Changing an antibody Fv against a putative pterin-4-alpha-carbinolamine dehydratase

The target was a putative pterin-4-alpha-carbinolamine dehydratase from Comamonadaceae, possibly one domain of it: MNPIHQNRHALSATEIVTQLSKLNGEQAMGWLLIDGALEKSFNFKNFHETIGFVNAVAYICNTENHHPDLAVSYSKCTLRFCTHDFKSLSISDFFCASKVDALLS

The starting Fv, numbered sequentially along each chain, was: VH: QVQLVQSGAEVKKPGASVKVSCKVSGYDFDDYWYHWVRQAPGKGLEWMGGFAPAEGVTIYAQKFQGRVTMTEDTSTDTAYMELSSLRSEDTAVYYCATTRLYKTDEDVEQPWGQGTLVTVSS VL: QSVVTQPPSVSAAPGQKVTISCSGSSSNIDFFFVSWYQQLPGTAPKLLIYDDDDRPSGIPDRFSGSKSGTSATLGITGLQTGDEADYYCGTWDFRILELVFGGGTKLTVL

Backbone model:
């Protein structure tokens, strides 16, 4: 996936559906569209694992120069991606989400 | 000009399969989502699924998951929908339709095929 | 019941205006663009409105679309007997990841 499109256009409905299908595949607990953002919650055994995941996400997002909102607790991290300039979704949201999923495979 | 021309009417028995074709002309085949929509007599439109060949994505409506297969032949620019294990309630007109895969500033053409009547007689 | 809903019928006299509503939710109409389709008796559906309020070439401006929150509206002014048809709204729904149509509205011009 090439990030060259990340600052070009907000995605159309057809593009969002296409990218969400590719991202989730057959996952039982995939990414959801909530209030215009791409959201997923991740559960862990303890705080060490939770923070370790947060740090890995931070590394990916810094590398891609595209950052989610995070809600972090003892054993849970919720990520929300959207593209602030569009107040909608761009290809960067889906690309970063796919990289996050890859952390746990 | 974009045209979608579908195969002719079919009569099938319960338990059989049907494969409907939709030949596309006037377009780059890869620029579109291809949808299959059916309409039972006197009823509304029901989306069965669709696919985007350029993105390698196929989505089947949950109601048809396991009975429907959507394929294409890029050498003839033809989309196919196959519905298996037919029942009498599958009697309907089956349409192919298109939507652009990517947003464009130009006028939108989203033609529908003429429809294919499939009759399943018990 | 349809994920998005429409009144089953509407009617008005020639020259008058009607509106056809399409009611949905935050997972469909509020989030995605709405299309409207006209189906004349015995024919395939035809795109009438896309992207909530845009008309394809060849669709007269007496057909209009609008959207507010989870509700979309098709407006038809200057009604003609040839407008007698079934009208469908359509949009994506991200909770089920399906294209959804309203149940259709039969327009009668009296």
């Amino acid at each position: 996936m090439n990030p060259i499109h990340q600052n070009r256009h907000a995605l159309s409905a057809t593009e969002i559906v296409t990218q969400l299908s590719k991202l989730n595949g057959e996952q039982a607990m995939g990414w959801l569209l909530i209030d215009g953002a791409l959201e997923k919650s991740f559960n862990f055994k303890n705080f060490h694992e939770t923070i370790g995941f947060v740090n890995a996400v931070a590394y990916i997002c810094n590398t891609e120069n595209h950052h989610p909102d995070l809600a972090v607790s003892y054993s849970k991290c919720t990520l929300r991606f959207c593209t602030h300039d569009f107040k909608s979704l761009s290809i960067s949201d889906f690309f970063c989400a796919s990289k996050v999923d890859a952390l746990l495979s | 000009q974009v045209q979608l021309v579908q195969s002719g009417a079919e009569v099938k028995k319960p338990g059989a399969s049907v494969k409907v074709s939709c030949k596309v002309s006037g377009y780059d085949f890869d620029d579109y989502w291809y949808h299959w929509v059916r309409q039972a007599p006197g009823k509304g439109l029901e989306w069965m699924g669709g696919f985007a060949p350029a993105e390698g994505v196929t989505i089947y409506a949950q109601k048809f998951q396991g009975r429907v297969t959507m394929t294409e032949d890029t050498s003839t620019d033809t989309a196919y929908m196959e519905l298996s294990s037919l029942r009498s309630e599958d009697t309907a007109v089956y349409y192919c339709a298109t939507t652009r895969l990517y947003k464009t500033d130009e006028d939108v053409e989203q033609p529908w095929g003429q429809g294919t009547l499939v009759t399943v007689s018990s | 019941q349809s994920v998005v809903t429409q009144p089953p019928s509407v009617s008005a006299a020639p020259g008058q205006k009607v509106t056809i509503s399409c009611s949905g939710s935050s997972s469909n109409i509020d989030f995605f663009f709405v299309s409207w389709y006209q189906q004349l008796p015995g024919t395939a559906p035809k795109l009438l409105i896309y992207d909530d309020d845009d008309r394809p070439s060849g669709i007269p401006d007496r057909f209009s679309g609008s959207k507010s929150g989870t509700s979309a509206t098709l407006g038809i002014t200057g009604l003609q007997t040839g407008d007698e048809a079934d009208y469908y709204c359509g949009t994506w729904d991200f909770r089920i990841l399906e294209l959804v149509f309203g149940g259709g509205t039969k327009l009668t011009v009296l």

Every structure here, and every rise, fall or tie in binding, is a computed estimate rather than a measurement.

1. The first mutant combined VH K103Q + VL W92L. VH Lys103 had only grazed the target's Ser12 and Glu15, while VL Trp92 lay against Ala13 and Val17 on a target helix. It ranked lower than the parent, the best design so far, and could not be placed reliably on the target. Leucine may have covered too little of the helix, but the lost positive charge near Glu15 could also have mattered.

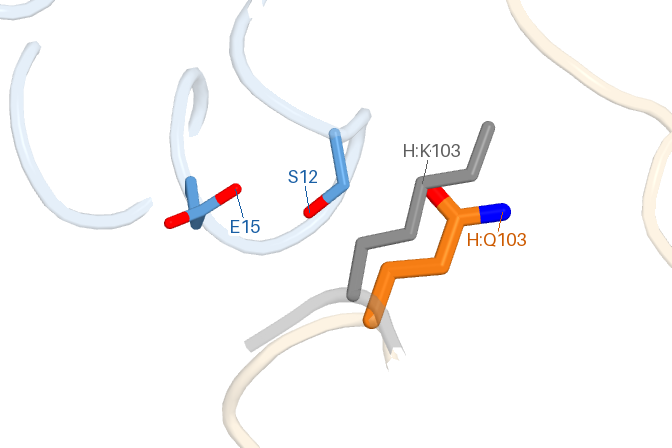
VH K103Q near target Ser12 and Glu15, laid onto the parent's pose, with the old side chain gray, the new one orange and target residues blue. Dashes in these pictures mark polar contacts in a single prediction; only those that persist from model to model count as bonds in the text.

2. Next came VH I59F + VL W92F. VH Ile59 sat at the fringe of target Val17 and Ser21, and VL Trp92 covered Ala13 and Val17. Computed binding went down, and the binding position was uncertain. Keeping an aromatic ring at VL 92 was not enough in this pairing, though the bulkier VH 59 might equally have been responsible.

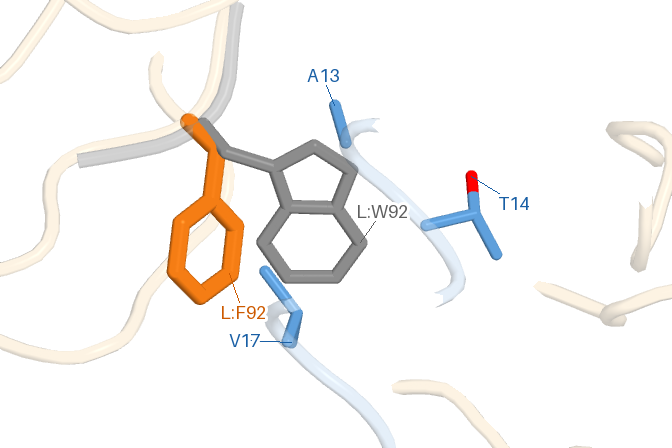
VL W92F laid onto the parent's pose, beside target Ala13, Thr14 and Val17.

3. VH L101P changed a CDR-H3 leucine that brushed target Ser12, Thr14, Glu15 and Thr18. The mutant was inferior by the score and had no dependable pose. Proline restricts the backbone and removes its amide hydrogen, which the loop may have tolerated poorly in this parent.

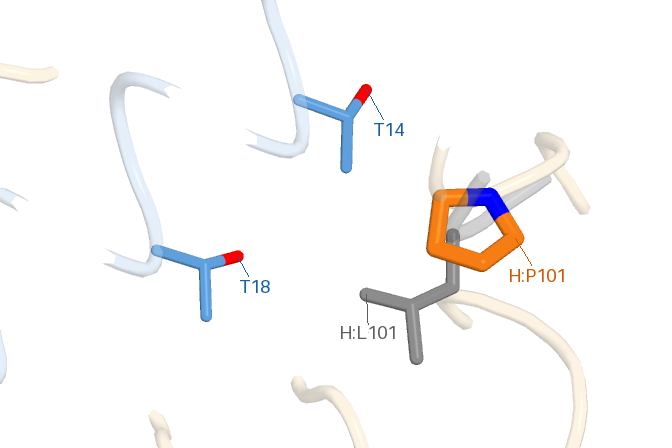
VH L101P with target Thr14 and Thr18.

4. VH L101R put a long, positive side chain in place of the same leucine, with its light touch on the start of the helix. This ranked lower, with no trustworthy model of the complex. Target Glu15 might have seemed a natural partner for arginine, but a nearby opposite charge does not guarantee a salt bridge.

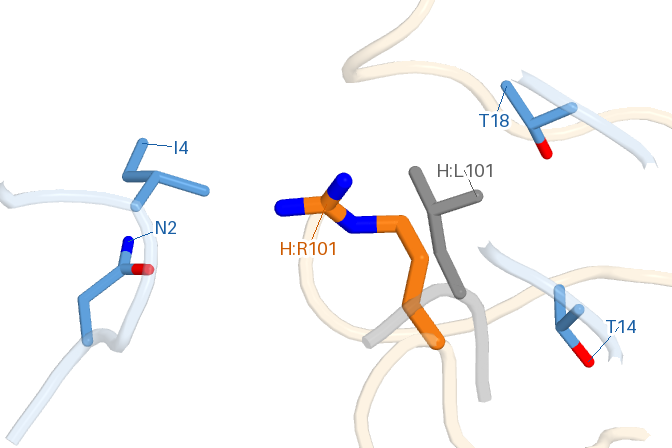
VH L101R with target Asn2, Ile4, Thr14 and Thr18.

5. VL F31M + W92M replaced two aromatics. VL Phe31 had rested on target Ile16, Leu33 and Gly36, and Trp92 on Ala13 and Val17. Predicted binding fell, and the Fv found no well-defined position. Methionine is hydrophobic but flexible, so the pair probably made a poorer substitute for the flat, rigid rings.

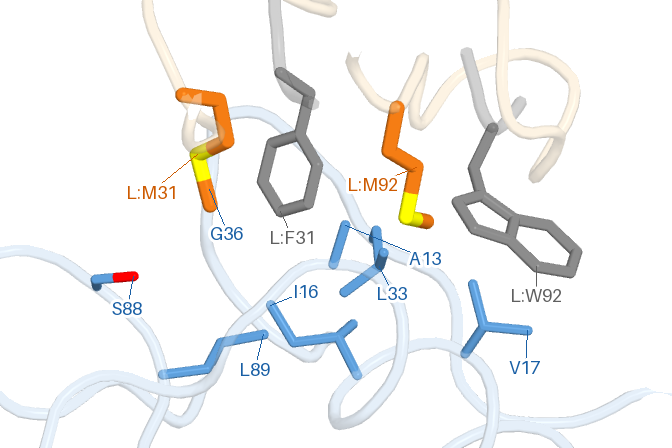
VL F31M + W92M with target residues including Ala13, Ile16, Val17, Leu33 and Gly36.

6. VH W33F changed a CDR-H1 tryptophan that leaned on target Thr14 and hydrogen-bonded to Thr18. Computed binding went up, and the mutant became the parent. Phe33 kept the Thr14 contact and gave up the hydrogen bond, but new ones formed from VH Glu55 to target Gln19 and from the VH Leu101 backbone to Ser12. VL Trp92 also reached Thr14. The smaller ring likely let neighboring loops settle against the helix.

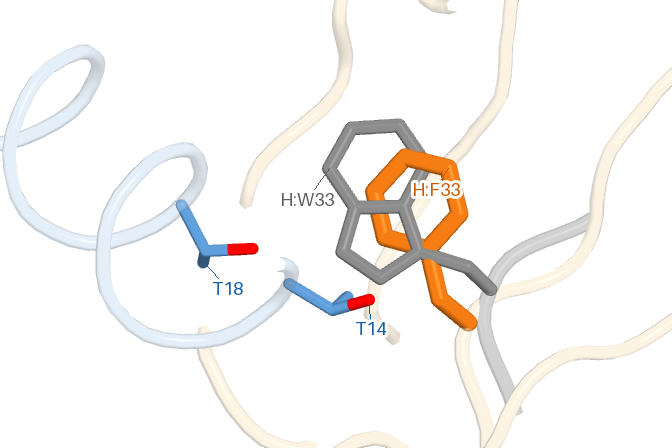
VH W33F with target Thr14 and Thr18.

7. In VH R100G + VL F94W, the outgoing arginine had scarcely met target Thr14, and the phenylalanine had lain against Leu33 on a target strand. The mutant was superior by the score, so both changes were carried forward. Gly100 remained marginal, while Trp94 spread across Leu20, Leu32 and Leu33 and hydrogen-bonded to the Leu33 backbone. That broader coverage offered a plausible explanation, but glycine could also have helped by freeing CDR-H3.

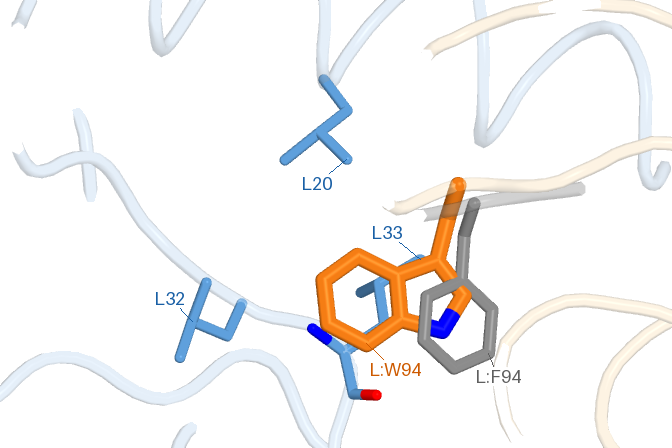
VL F94W with target Leu20, Leu32 and Leu33.

8. VH V57T + G100R made a CDR-H2 position polar and restored the arginine. Val57 had rested against target Thr18 and Lys22, and Gly100 had hardly reached Thr14. The mutant ranked below the parent. Both new residues made the same contacts as the old, leaving the drop unexplained. A hydroxyl in a packing position or renewed bulk in CDR-H3 could have been the cost.

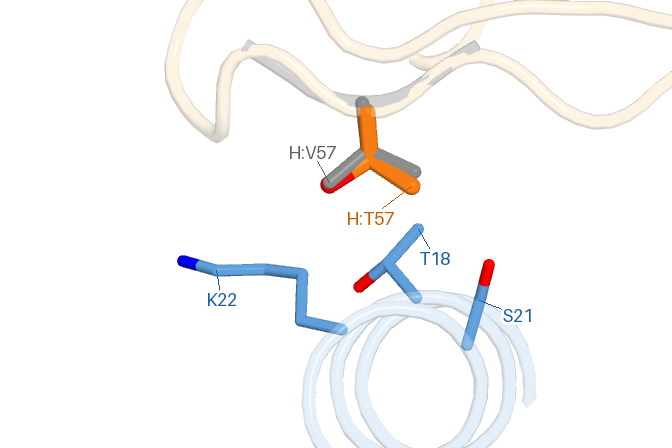
VH V57T with target Thr18, Ser21 and Lys22.

9. VH L101P returned, this time as VH L101P + VL I29K. The Leu101 backbone was now hydrogen-bonded to target Ser12, while VL Ile29 had no consistent contact. The pair ranked higher and became the new parent. The pose shifted, with Pro101 settling on Glu15 and Lys29 just reaching Ile34 and Asp35. VH Ala52 gained contact with Thr18, VH Thr99 with Thr14, and VL Phe33 with Ala13. In exchange, VH Glu55 lost its bond to Gln19, VH Val57 left Lys22, and VL Phe32 left Ala13. Since proline alone had lowered the ranking in mutant 3, its effect apparently depended on context, perhaps the neighboring Gly100 or the accompanying lysine near acidic Asp35.

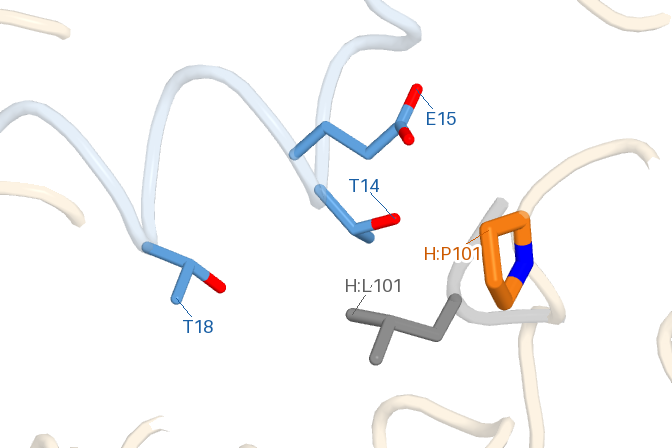
VH L101P with target Thr14, Glu15 and Thr18.

10. VL W94F brought back the original phenylalanine. In the shifted pose, Trp94 covered target Ala13, Ile16, Val17 and Leu33. Computed binding was essentially unchanged, and the parent was kept. Phe94 reached the same residues, while VH Val57 regained Lys22, VL Trp92 met Ala13, and VL Leu97 met Val17. Either ring seemed adequate for this hydrophobic patch.

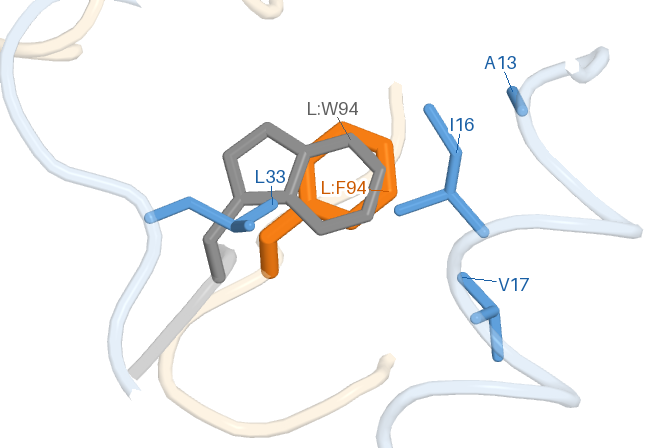
VL W94F with target Ala13, Ile16, Val17 and Leu33.

11. VL D30N + W94F paired that change with one at an aspartate that only skimmed target Leu33, while the outgoing Trp94 spanned the patch from Ala13 to Leu33. The mutant was about level with the parent and was not adopted. Asn30 hydrogen-bonded to the backbone of Leu33, Asp35 and Gly36, and Phe94 held Ile16, Val17 and Leu33. VH Glu55 and Val57 packed against Lys22, and VL Trp92 against Ala13. The new hydrogen bonds may simply have replaced bonds to water.

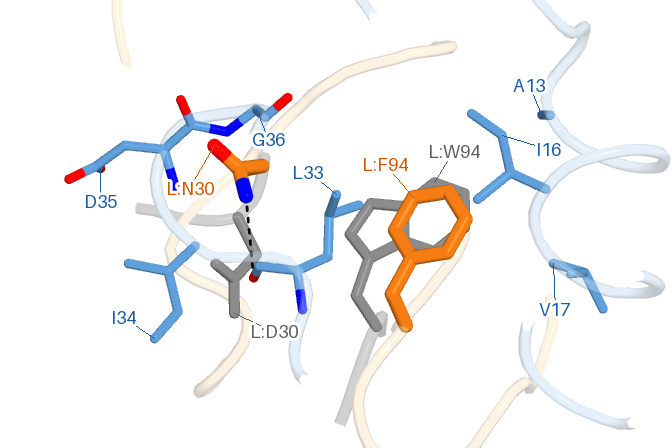
VL D30N + W94F with target residues including Ile16, Val17, Leu33, Asp35 and Gly36.

12. VH V57F + VL W92L enlarged the valine on target Thr18 and shrank the tryptophan on Val17. Computed binding went down sharply, and no reliable pose emerged. Phenylalanine may have crowded the helix while leucine left a gap, though the two effects could not be separated.

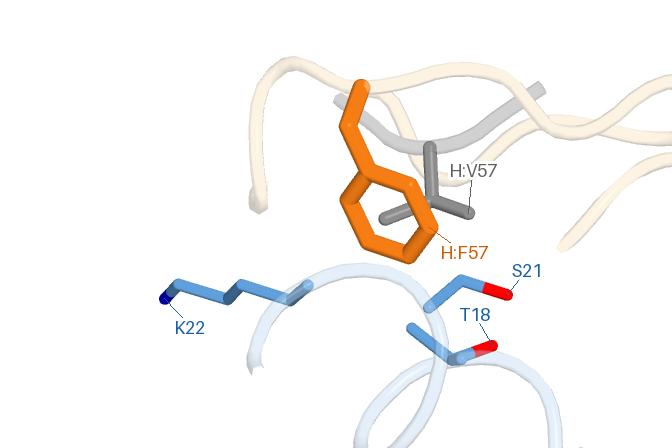
VH V57F with target Thr18, Ser21 and Lys22.

13. In VH E55T + P101N, the glutamate had lain against target Thr18 and formed a salt bridge with Lys22, while the proline had rested on Glu15. The result was inferior by the score. Both replacements made only glancing contact, and VH Ala52 lost Thr18. VH Val57 regained Lys22, but VL Asp30 came close to the like-charged target Asp35. Losing the salt bridge and the proline's packing together probably loosened the hold on the helix.

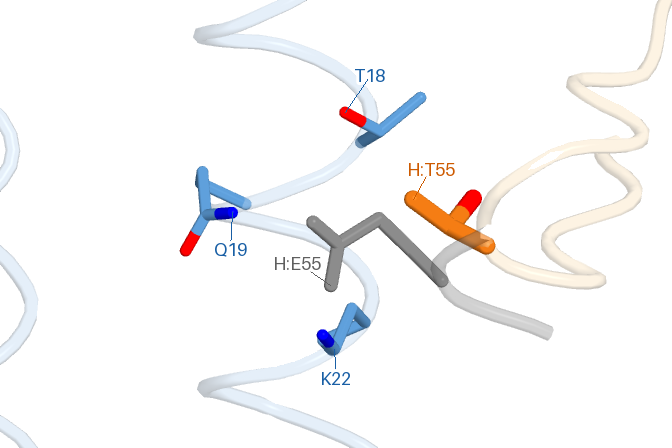
VH E55T with target Thr18, Gln19 and Lys22.

14. VH F33Y + VL W92Y put tyrosines in place of the rings on target Thr14 and Val17, respectively. This mutant ranked lower. Both contacts survived, VH Tyr33 also reached Val17, and VH Val57 touched Lys22, so the contacts did not account for the decline. One possibility was the cost of burying hydroxyl groups without partners.

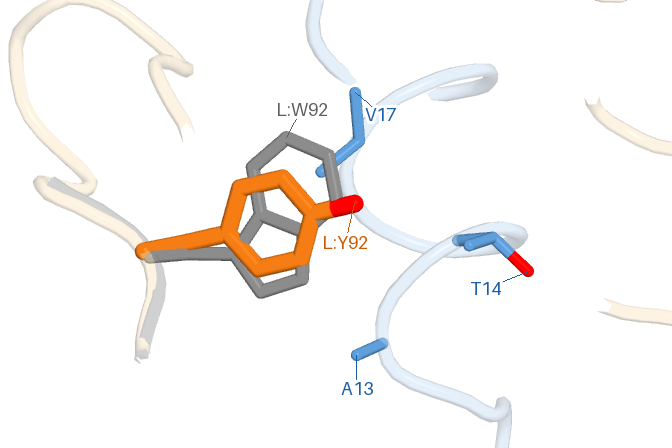
VL W92Y with target Ala13, Thr14 and Val17.

15. VL D30N was tried alone, at the aspartate lying on the edge of target Leu33. By the score it was about even with the parent, which stayed. Asn30 packed against Leu33 and hydrogen-bonded to the backbone of Leu33 and Asp35. As in mutant 11, the extra bonds may only have repaid the cost of displacing water.

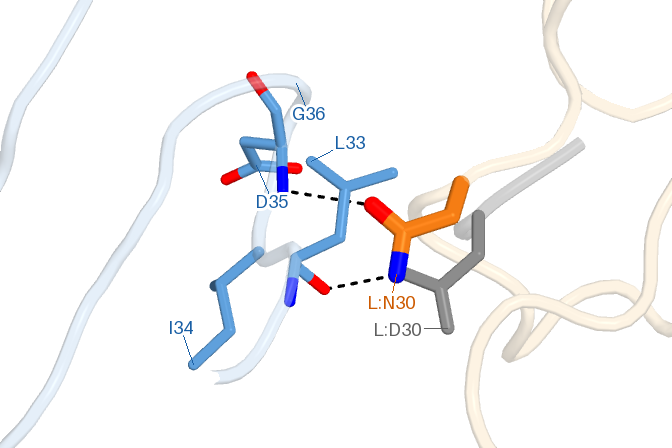
VL D30N with target Leu33, Ile34, Asp35 and Gly36.

The best design overall was mutant 9, carrying VH W33F + R100G + L101P and VL I29K + F94W. It ranked far above the start and had a confidently predicted interface.

Its sequence was: VH: QVQLVQSGAEVKKPGASVKVSCKVSGYDFDDYFYHWVRQAPGKGLEWMGGFAPAEGVTIYAQKFQGRVTMTEDTSTDTAYMELSSLRSEDTAVYYCATTGPYKTDEDVEQPWGQGTLVTVSS VL: QSVVTQPPSVSAAPGQKVTISCSGSSSNKDFFFVSWYQQLPGTAPKLLIYDDDDRPSGIPDRFSGSKSGTSATLGITGLQTGDEADYYCGTWDWRILELVFGGGTKLTVL

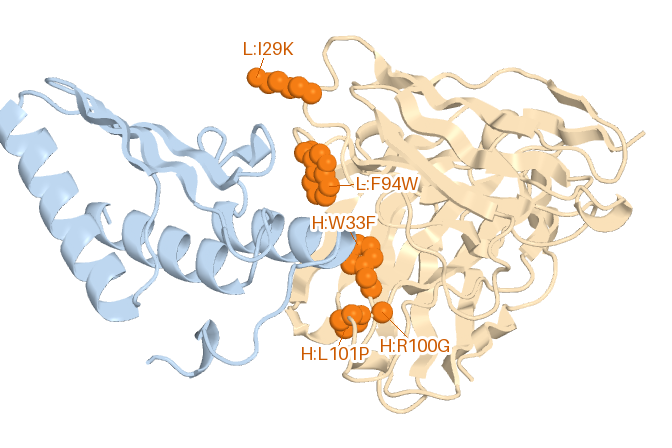
The final complex, with the target pale blue, the Fv pale orange and side chains that differ from the start as orange spheres.

The predictions favored a binder that covered the target helix from Ala13 to Lys22, along with Leu33 on the strand. The hydrophobic patch of Ala13, Ile16, Val17 and Leu33 suited aromatics: VL Phe32, Phe33, Trp92, and either tryptophan or phenylalanine at VL 94. On the more polar part of the helix, the favored design set VH Phe33 and Thr99 against Thr14, compact VH Ala52 and Val57 against Thr18, and VH Ile59 and VL Leu97 against Ser21. Acidic VH Glu55 paired with Lys22. VH Pro101 fitted against Glu15, but was favored only in a design that also held VH Gly100 and VL Lys29.

The predictions argued against replacing VL Trp92, making VH 57 bulky or polar, and giving up the Glu55 salt bridge, although each was tested only alongside another change. Arginine at VH 101 was disfavored on its own in the starting Fv, and extra hydrogen bonds from VL 30 brought no predicted gain.